# Side-chain swaps in an antibody Fv modelled against an archaeal copper-exporting ATPase

The target was an archaeal copper-exporting ATPase, of which the sequence used may represent a single domain. The binding site spanned two helices, the neighbouring strands and their connecting loops, a surface rich in charged side chains with a few hydrophobic ones among them.

Target sequence: MAKTVLKIEGMSCGMCSNKVDQFLKKVNKVTAVTVDLKKGTAEVIHDGAKDEDLIRAVVDAGYKAKVKKGLF

Starting design: VH: QVHLVQSGAEVKKPGASVKVSCKASGYTFTNYNVHWVRQAPGQRLEWMGWITHYYGTARYSQKFQDRVTITRDTSASTAYMELSSLRSEDTAVYYCALTDVLSESWALDIWGQGTMVTVSS VL: DIVMTQSPDSLAVSLGERATINCKSSQNLSDSDFGPHYFAWYQQKPGQPPKLLFYWASTRASGVPDRFSGSGSGTDFTLTISSLQAEDVAVYYCHQSDGLVYTFGGGTKVEIK

Folding the sequences together gives this model.
Amino acid sequence: MAKTVLKIEGMSCGMCSNKVDQFLKKVNKVTAVTVDLKKGTAEVIHDGAKDEDLIRAVVDAGYKAKVKKGLF
Amino acid sequence: QVHLVQSGAEVKKPGASVKVSCKASGYTFTNYNVHWVRQAPGQRLEWMGWITHYYGTARYSQKFQDRVTITRDTSASTAYMELSSLRSEDTAVYYCALTDVLSESWALDIWGQGTMVTVSS
Amino acid sequence: DIVMTQSPDSLAVSLGERATINCKSSQNLSDSDFGPHYFAWYQQKPGQPPKLLFYWASTRASGVPDRFSGSGSGTDFTLTISSLQAEDVAVYYCHQSDGLVYTFGGGTKVEIK
């Protein structure tokens, strides 16, 4: 299992984080998602999901996203 | 290379609706979000909204949100913008434009040729 | 919405001279975790769609001549044409994509004096 952390802009409320969570969980090979509203991040546990598909899911939820380089 | 071709010019009466199409040819339509931007004669560019590629999530500027609907047909590589309750001030050129979902630029780097919509009584 | 204010509205410059266009945003544009500013310049010639010149305020788009330069940060941005050519007659627009709603400046028309 791999972990990918996404940085997400514009996610400011609980409904926003639920939408991001739901859209990321639809991505093939994703097994778990943890969204952190305060940090503006999503931690994605997966079995080989492509970064592009994870980014597309968050963008489809209505937010900008990129893979976070380095954990801090 | 991605190319955008828009539907032809339209003449409409006040109160009608118009639906403009934007067809992408070339690679990987799924990599792009489609934006709609209009420009009245001699006026500034005005962003109307966008639609995302795979799930079709649309977002609109507040000015247009009550009258505009942005949709897409992924099997046809085509996005649509429909503007209802047309007024004479809606006379403009309507552009589609793309942002690359994977680009961190978030700039509109590919534009359609524009579609003139004329609203006259 | 973020308001983008361009100055001047129009500019007449002799061939070979410098043209300077300014744009001010109503909010500080983001440049933290998502990299540089989400700010762009576009060129539009009559009867044509806009063409991207710069993104991230100062990064040149492909095919844009060296005489164009973009600079600025925060709320203040500048497009400079170091030596105006005849083909540079156009309207120039600044644009922000930092918020969820994208906005353009009012445009600056560049003409030959």

The binder was an antibody Fv, with heavy-chain (HC) and light-chain (LC) residues numbered sequentially along each chain. Residues without a chain label belong to the target. Each mutant was built on, and compared with, the best design so far, termed the baseline. All structures and outcomes were model predictions, untested by experiment.

## 1. HC Tyr55, HC Trp106 and LC Gly99

Swapping HC tyrosine 55 to tryptophan, HC tryptophan 106 to glutamine and LC glycine 99 to tyrosine gave a predicted loss in binding. In the baseline, HC Tyr55 (CDR-H2) lay against Phe23, Lys26, Ala57 and Asp60, HC Trp106 (CDR-H3) covered Val59 and Lys64, and LC Gly99 (CDR-L3) grazed Lys64. The mutant could not be placed reliably on the target, so no single swap could be blamed, and all were discarded.

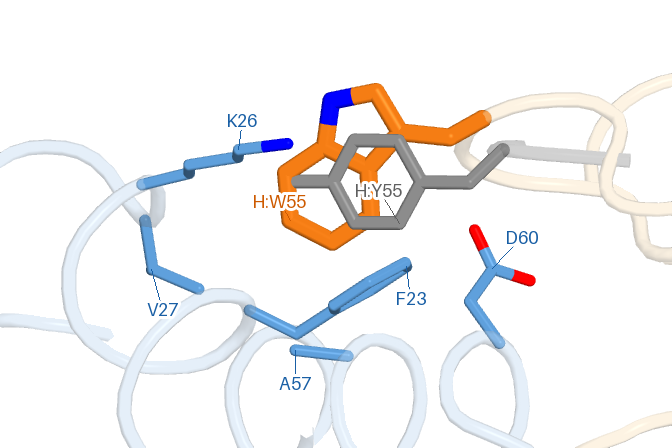
HC tyrosine 55 to tryptophan, with the old side chain gray, the new one orange, and target Phe23, Lys26, Val27, Ala57 and Asp60 blue. In every panel, a dashed line is a polar contact in that particular model; only those that persist from model to model count as bonds in the text.

## 2. LC Ser32

Taken alone, LC serine 32 to tryptophan was predicted to bind about as tightly as the baseline. This CDR-L1 serine had made no lasting contact, whereas the indole reached Glu9. HC Thr57 meanwhile stopped packing against Asp60, perhaps cancelling the benefit. The swap was not kept.

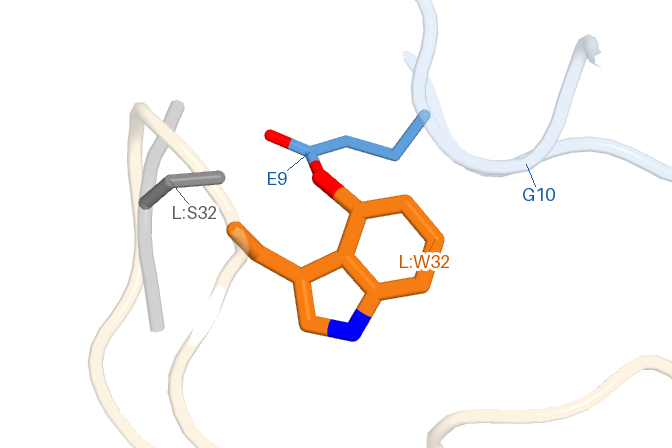
LC serine 32 to tryptophan near Glu9 and Gly10, with the old binder laid onto the new pose.

## 3. LC Ser32 and LC Tyr38

The mutant combining LC serine 32 to tryptophan with LC tyrosine 38 to threonine was expected to bind more tightly, and became the baseline. Within CDR-L1, position 38 gave up its faint contact with Glu9, while the tryptophan now lay across Lys7, Glu9 and Lys66, whose aliphatic stems suit a flat ring. HC Glu104 also reached Lys66, although HC Thr57 and HC Val101 lost packing. Since the tryptophan alone had been neutral, the smaller threonine may have let it settle better.

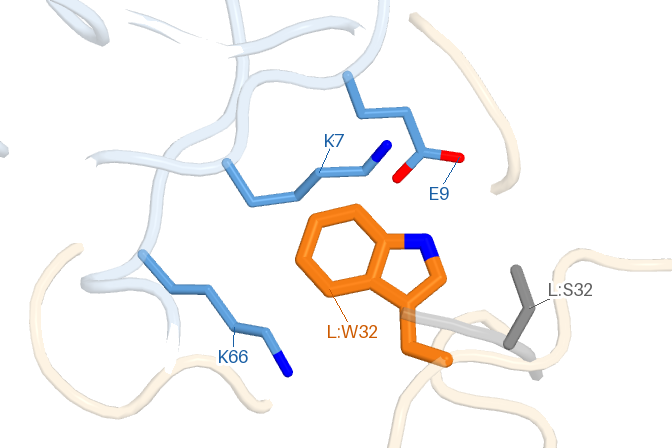
LC serine 32 to tryptophan beside Lys7, Glu9 and Lys66.

## 4. LC Phe34

LC phenylalanine 34 to tyrosine made for an essentially unchanged binder in the model. In this baseline the CDR-L1 ring only brushed Lys66, and the tyrosine made no persistent contact, so its hydroxyl apparently added nothing. Phenylalanine was retained.

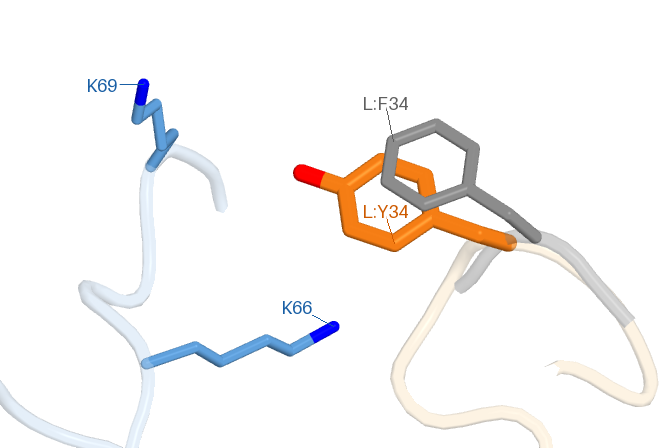
LC phenylalanine 34 to tyrosine near Lys66 and Lys69.

## 5. LC Gly99

The computed outcome for LC glycine 99 to alanine was a loss in binding. The backbone hydrogen bond from this CDR-L3 position switched from Lys64 to Glu9. LC Ser97 gained a hydrogen bond to Lys64, but HC Thr52 lost contact with Val59. The loop may have needed the compactness or flexibility of glycine, which stayed.

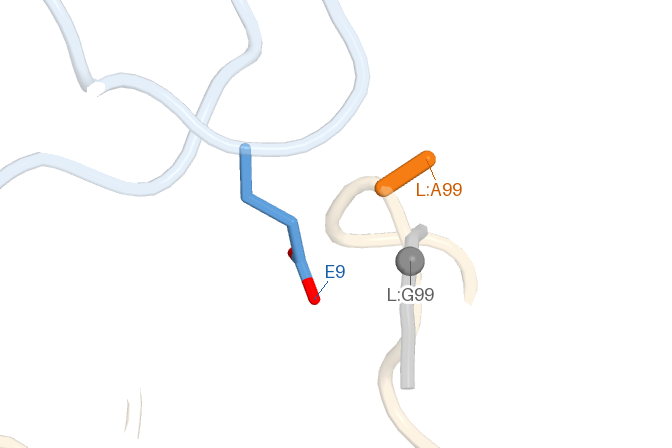
LC glycine 99 to alanine beside Glu9.

## 6. HC Ala58

On its own, HC alanine 58 to threonine was predicted to bind more tightly, and was carried forward. Neither residue at this CDR-H2 position made lasting contact with the target, and LC Trp32 lost its packing against Glu9. The contacts did not explain the gain.

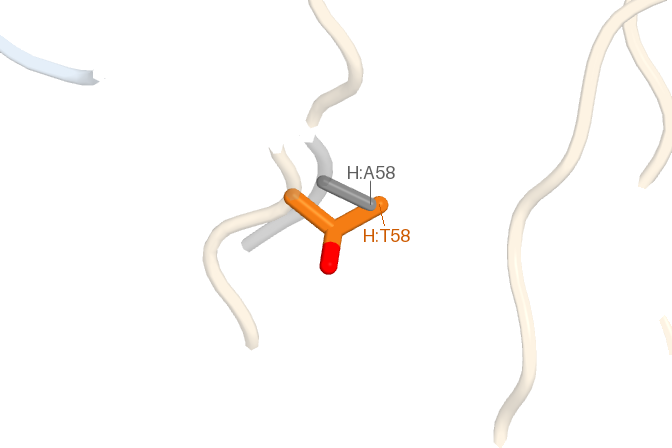
HC alanine 58 to threonine, with no target residue close enough to be drawn.

## 7. HC His53 and HC Trp106

With HC histidine 53 to alanine and HC tryptophan 106 to tyrosine, the mutant was expected to bind far less tightly. In CDR-H2, the alanine's backbone hydrogen-bonded to Asp60, which the histidine had only skimmed. The tyrosine kept the tryptophan's contact with Lys64 and added a hydrogen bond to the Ala65 backbone. HC Val101 and LC Trp32 regained contacts, while HC Tyr54 lost its packing against Asp60. These mostly favourable-looking changes did not account for so large a loss, and the baseline stood.

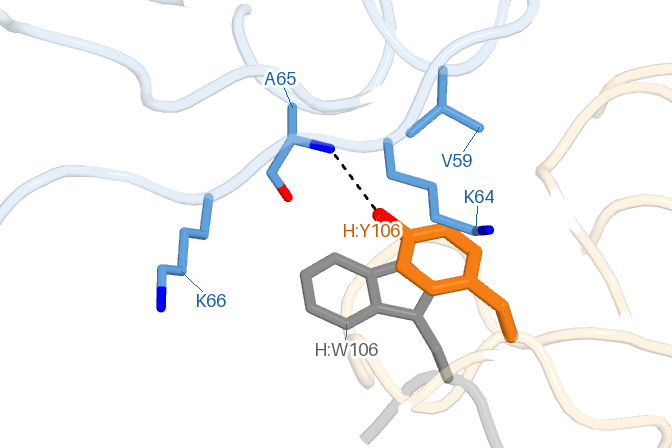
HC tryptophan 106 to tyrosine among Val59, Lys64, Ala65 and Lys66.

## 8. HC Thr52, HC His53 and HC Trp106

Together, HC threonine 52 to glycine, HC histidine 53 to alanine and HC tryptophan 106 to tyrosine made for a better predicted binder, and all were kept. The alanine and tyrosine bonded as in the previous mutant, while the glycine gave up the threonine's hydrogen bond and packing with Asp60. HC Trp50 now met Asp60, and HC Tyr54 met Asp53 and Arg56, although HC Thr57, HC Arg59 and LC Leu100 each lost a contact. Only the glycine distinguished this mutant from the previous one, suggesting that removing a side chain let the altered CDR-H2 fit around Asp60.

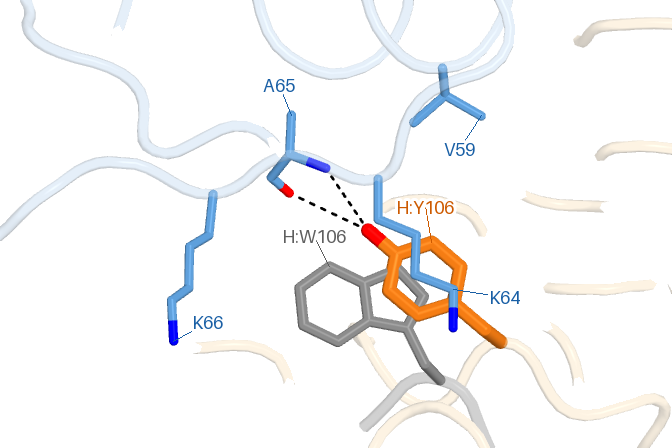
HC tryptophan 106 to tyrosine, shown with Val59, Lys64, Ala65 and Lys66.

## 9. HC Tyr54 and HC Tyr106

For HC tyrosine 54 to histidine with HC tyrosine 106 to leucine, the predicted outcome was a large loss. HC Tyr54 (CDR-H2) had lain along the helix at Asp53, Arg56 and Ala57, and HC Tyr106 had offered a ring to Lys64 and a hydrogen bond to Ala65. Histidine is smaller and leucine lacks a hydroxyl, so either might have mattered, but the model found no dependable arrangement to inspect. Both tyrosines stayed.

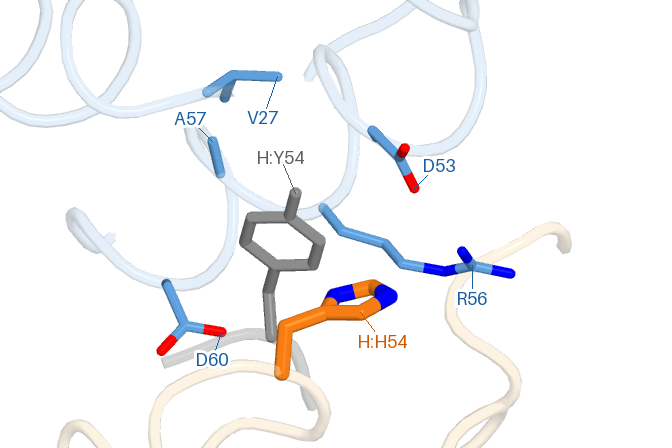
HC tyrosine 54 to histidine, laid onto the earlier design's pose beside Val27, Asp53, Arg56, Ala57 and Asp60.

## 10. HC Tyr55

In isolation, HC tyrosine 55 to glutamine was predicted to bind far less tightly. The tyrosine had nestled between the helices against Phe23, Lys26, Ala57 and Asp60, hydrogen-bonding to the backbone of Phe23 and Val27. Glutamine kept only the Phe23 packing and its own backbone bond to Asp60. The groove seemed to need a broad ring with a polar tip, and the swap was dropped.

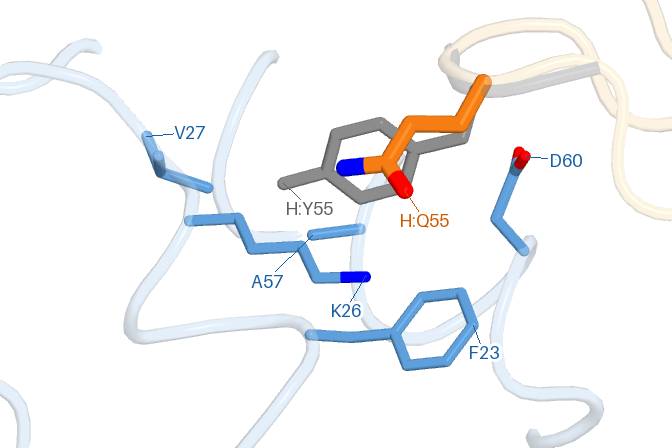
HC tyrosine 55 to glutamine among Phe23, Lys26, Val27, Ala57 and Asp60.

## 11. HC Tyr55, HC Leu102 and LC Asp33

The mutant carrying HC tyrosine 55 to histidine, HC leucine 102 to glycine and LC aspartate 33 to glycine was expected to bind much more weakly. Histidine preserved most of the tyrosine's contacts but missed the Val27 backbone. The glycines largely removed CDR-H3 packing against Glu52, Ile55 and Arg56, and abolished a CDR-L1 salt bridge to Lys7 and backbone bond to Lys66. HC Trp50 also lost contacts. New links from HC Asn31 and HC Asp100 to Arg56 apparently could not compensate. The loss could not be apportioned among the swaps, and none was kept.

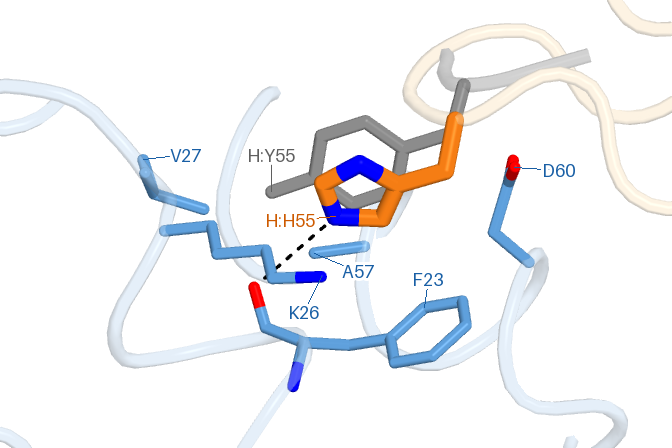
HC tyrosine 55 to histidine among Phe23, Lys26, Val27, Ala57 and Asp60.

## 12. HC Arg59 and HC Leu102

HC arginine 59 to histidine with HC leucine 102 to glutamate made for a far worse predicted binder, and was rejected. The CDR-H2 arginine had only grazed Gly62, whereas the leucine had covered Glu52, Ile55 and Arg56. A carboxylate beside Glu52 and hydrophobic Ile55 was a plausible liability, but the swaps were not separated and the modelled complex was too uncertain to interpret.

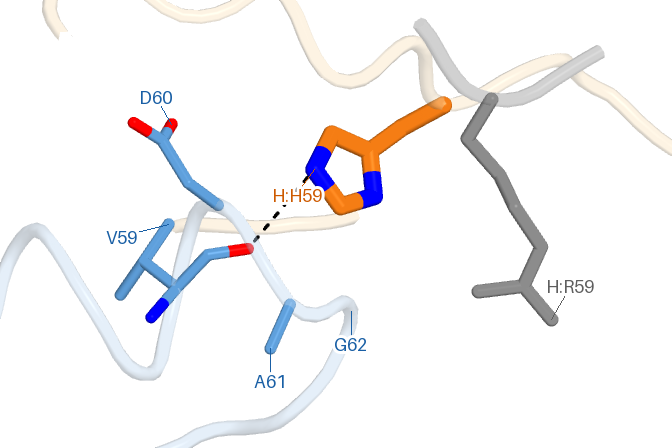
HC arginine 59 to histidine near target Val59, Asp60, Ala61 and Gly62.

## 13. HC Gly52, HC Tyr54 and HC Tyr106

Swapping HC glycine 52 to tyrosine, HC tyrosine 54 to leucine and HC tyrosine 106 to glutamine gave a large computed loss in binding. The swaps put bulk where glycine had skimmed Asp60 and removed the rings facing Arg56 and Lys64. Crowding or lost packing could have been responsible, but no trustworthy complex emerged. The baseline was retained.

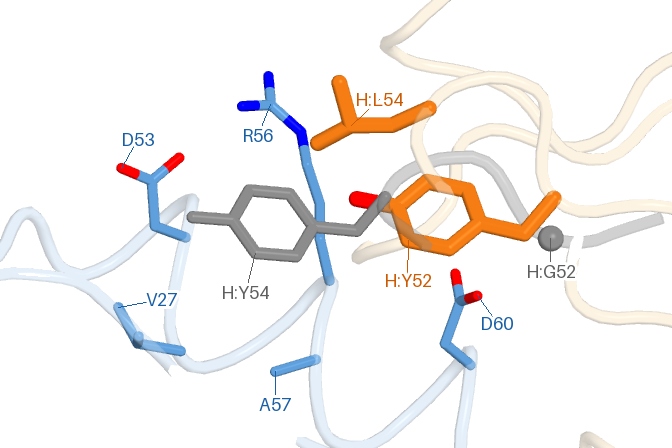
HC tyrosine 54 to leucine and HC glycine 52 to tyrosine, laid onto the earlier design's pose beside Val27, Asp53, Arg56, Ala57 and Asp60.

## 14. HC Asn31 and LC Asp98

Taken together, HC asparagine 31 to serine and LC aspartate 98 to leucine were predicted to tighten binding, and both were adopted. In CDR-H1, serine gave up a hydrogen bond to Arg56. In CDR-L3, leucine made only light contact with Glu9 and Lys64, but removed a negative charge from beside Glu9. Relief of that repulsion was a plausible cause, although neither swap was tested alone.

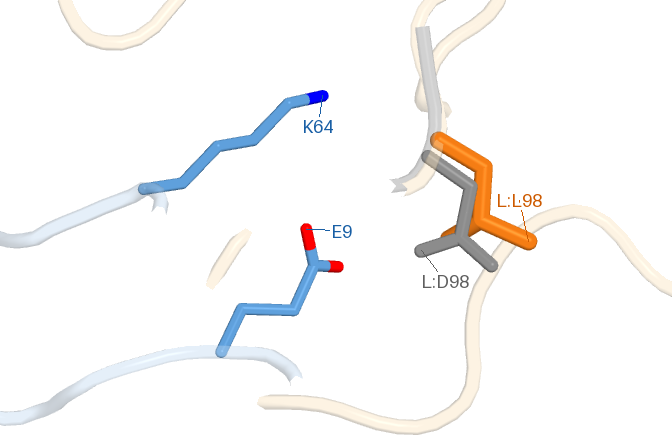
LC aspartate 98 to leucine beside Glu9 and Lys64.

## 15. HC Tyr54

The HC tyrosine 54 to arginine mutant was expected to bind far less tightly, and was discarded. Arginine formed a salt bridge with Asp53 and kept contact with Arg56, Ala57 and Asp60, but no longer reached Val27. HC Tyr55 lost its bond to the Val27 backbone, and around Glu9, LC Trp32 withdrew, LC Gly99 gained a backbone bond and LC Asp31 came unfavourably close. An exposed salt bridge was apparently a poor substitute for the tyrosine ring.

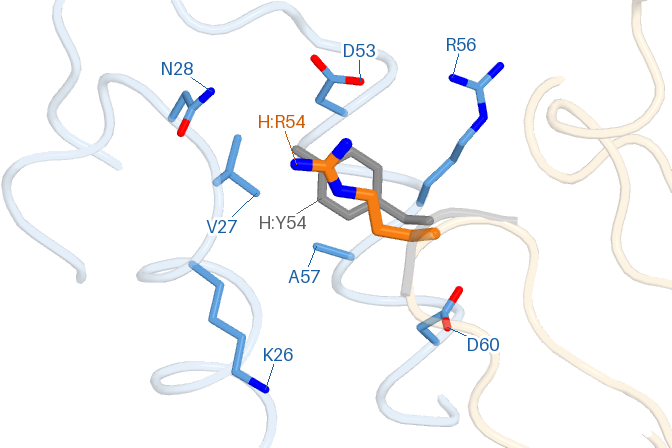
HC tyrosine 54 to arginine among Lys26, Val27, Asn28, Asp53, Arg56, Ala57 and Asp60.

## The resulting design and the preferences of the site

Mutant 14 was the best overall, with a confidently modelled interface and far better predicted binding than the start. It carried HC Ser31, HC Gly52, HC Ala53, HC Thr58, HC Tyr106, LC Trp32, LC Thr38 and LC Leu98.

Final design: VH: QVHLVQSGAEVKKPGASVKVSCKASGYTFTSYNVHWVRQAPGQRLEWMGWIGAYYGTTRYSQKFQDRVTITRDTSASTAYMELSSLRSEDTAVYYCALTDVLSESYALDIWGQGTMVTVSS VL: DIVMTQSPDSLAVSLGERATINCKSSQNLSDWDFGPHTFAWYQQKPGQPPKLLFYWASTRASGVPDRFSGSGSGTDFTLTISSLQAEDVAVYYCHQSLGLVYTFGGGTKVEIK

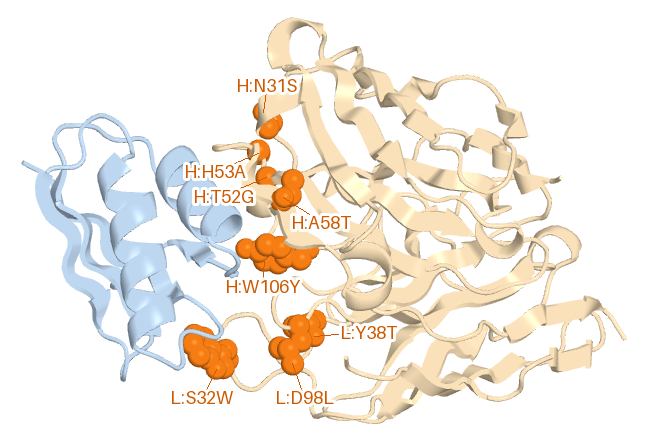
The final complex, with the target pale blue, the binder pale orange and side chains differing from the start as orange spheres.

On the helical face, the predictions favoured a CDR-H2 that cradled Asp60 with backbone hydrogen bonds from HC positions 53 to 56 and with HC Thr57. HC Trp50 lay alongside, and HC Ala53 and HC Tyr106 were favoured when accompanied by HC Gly52. Tyrosine was preferred at HC 54, over Val27, Asp53, Arg56 and Ala57, and at HC 55, in the groove beside Phe23. Hydrophobic HC Val101 and HC Leu102 covered Val59 and Ile55.

Along the strands and loops, the favoured design set HC Tyr106 and LC Leu100 against Lys64, with LC Ser97 hydrogen-bonding to it. LC Trp32, supported by a small residue at LC 38, joined LC Phe34 over the patch from Lys7 to Glu9, where LC Asp33 also met Lys7. The predictions argued against replacing either CDR-H2 tyrosine or enlarging LC Gly99 and, less certainly, against acidic side chains at LC 98 beside Glu9 or at HC 102 beside Glu52.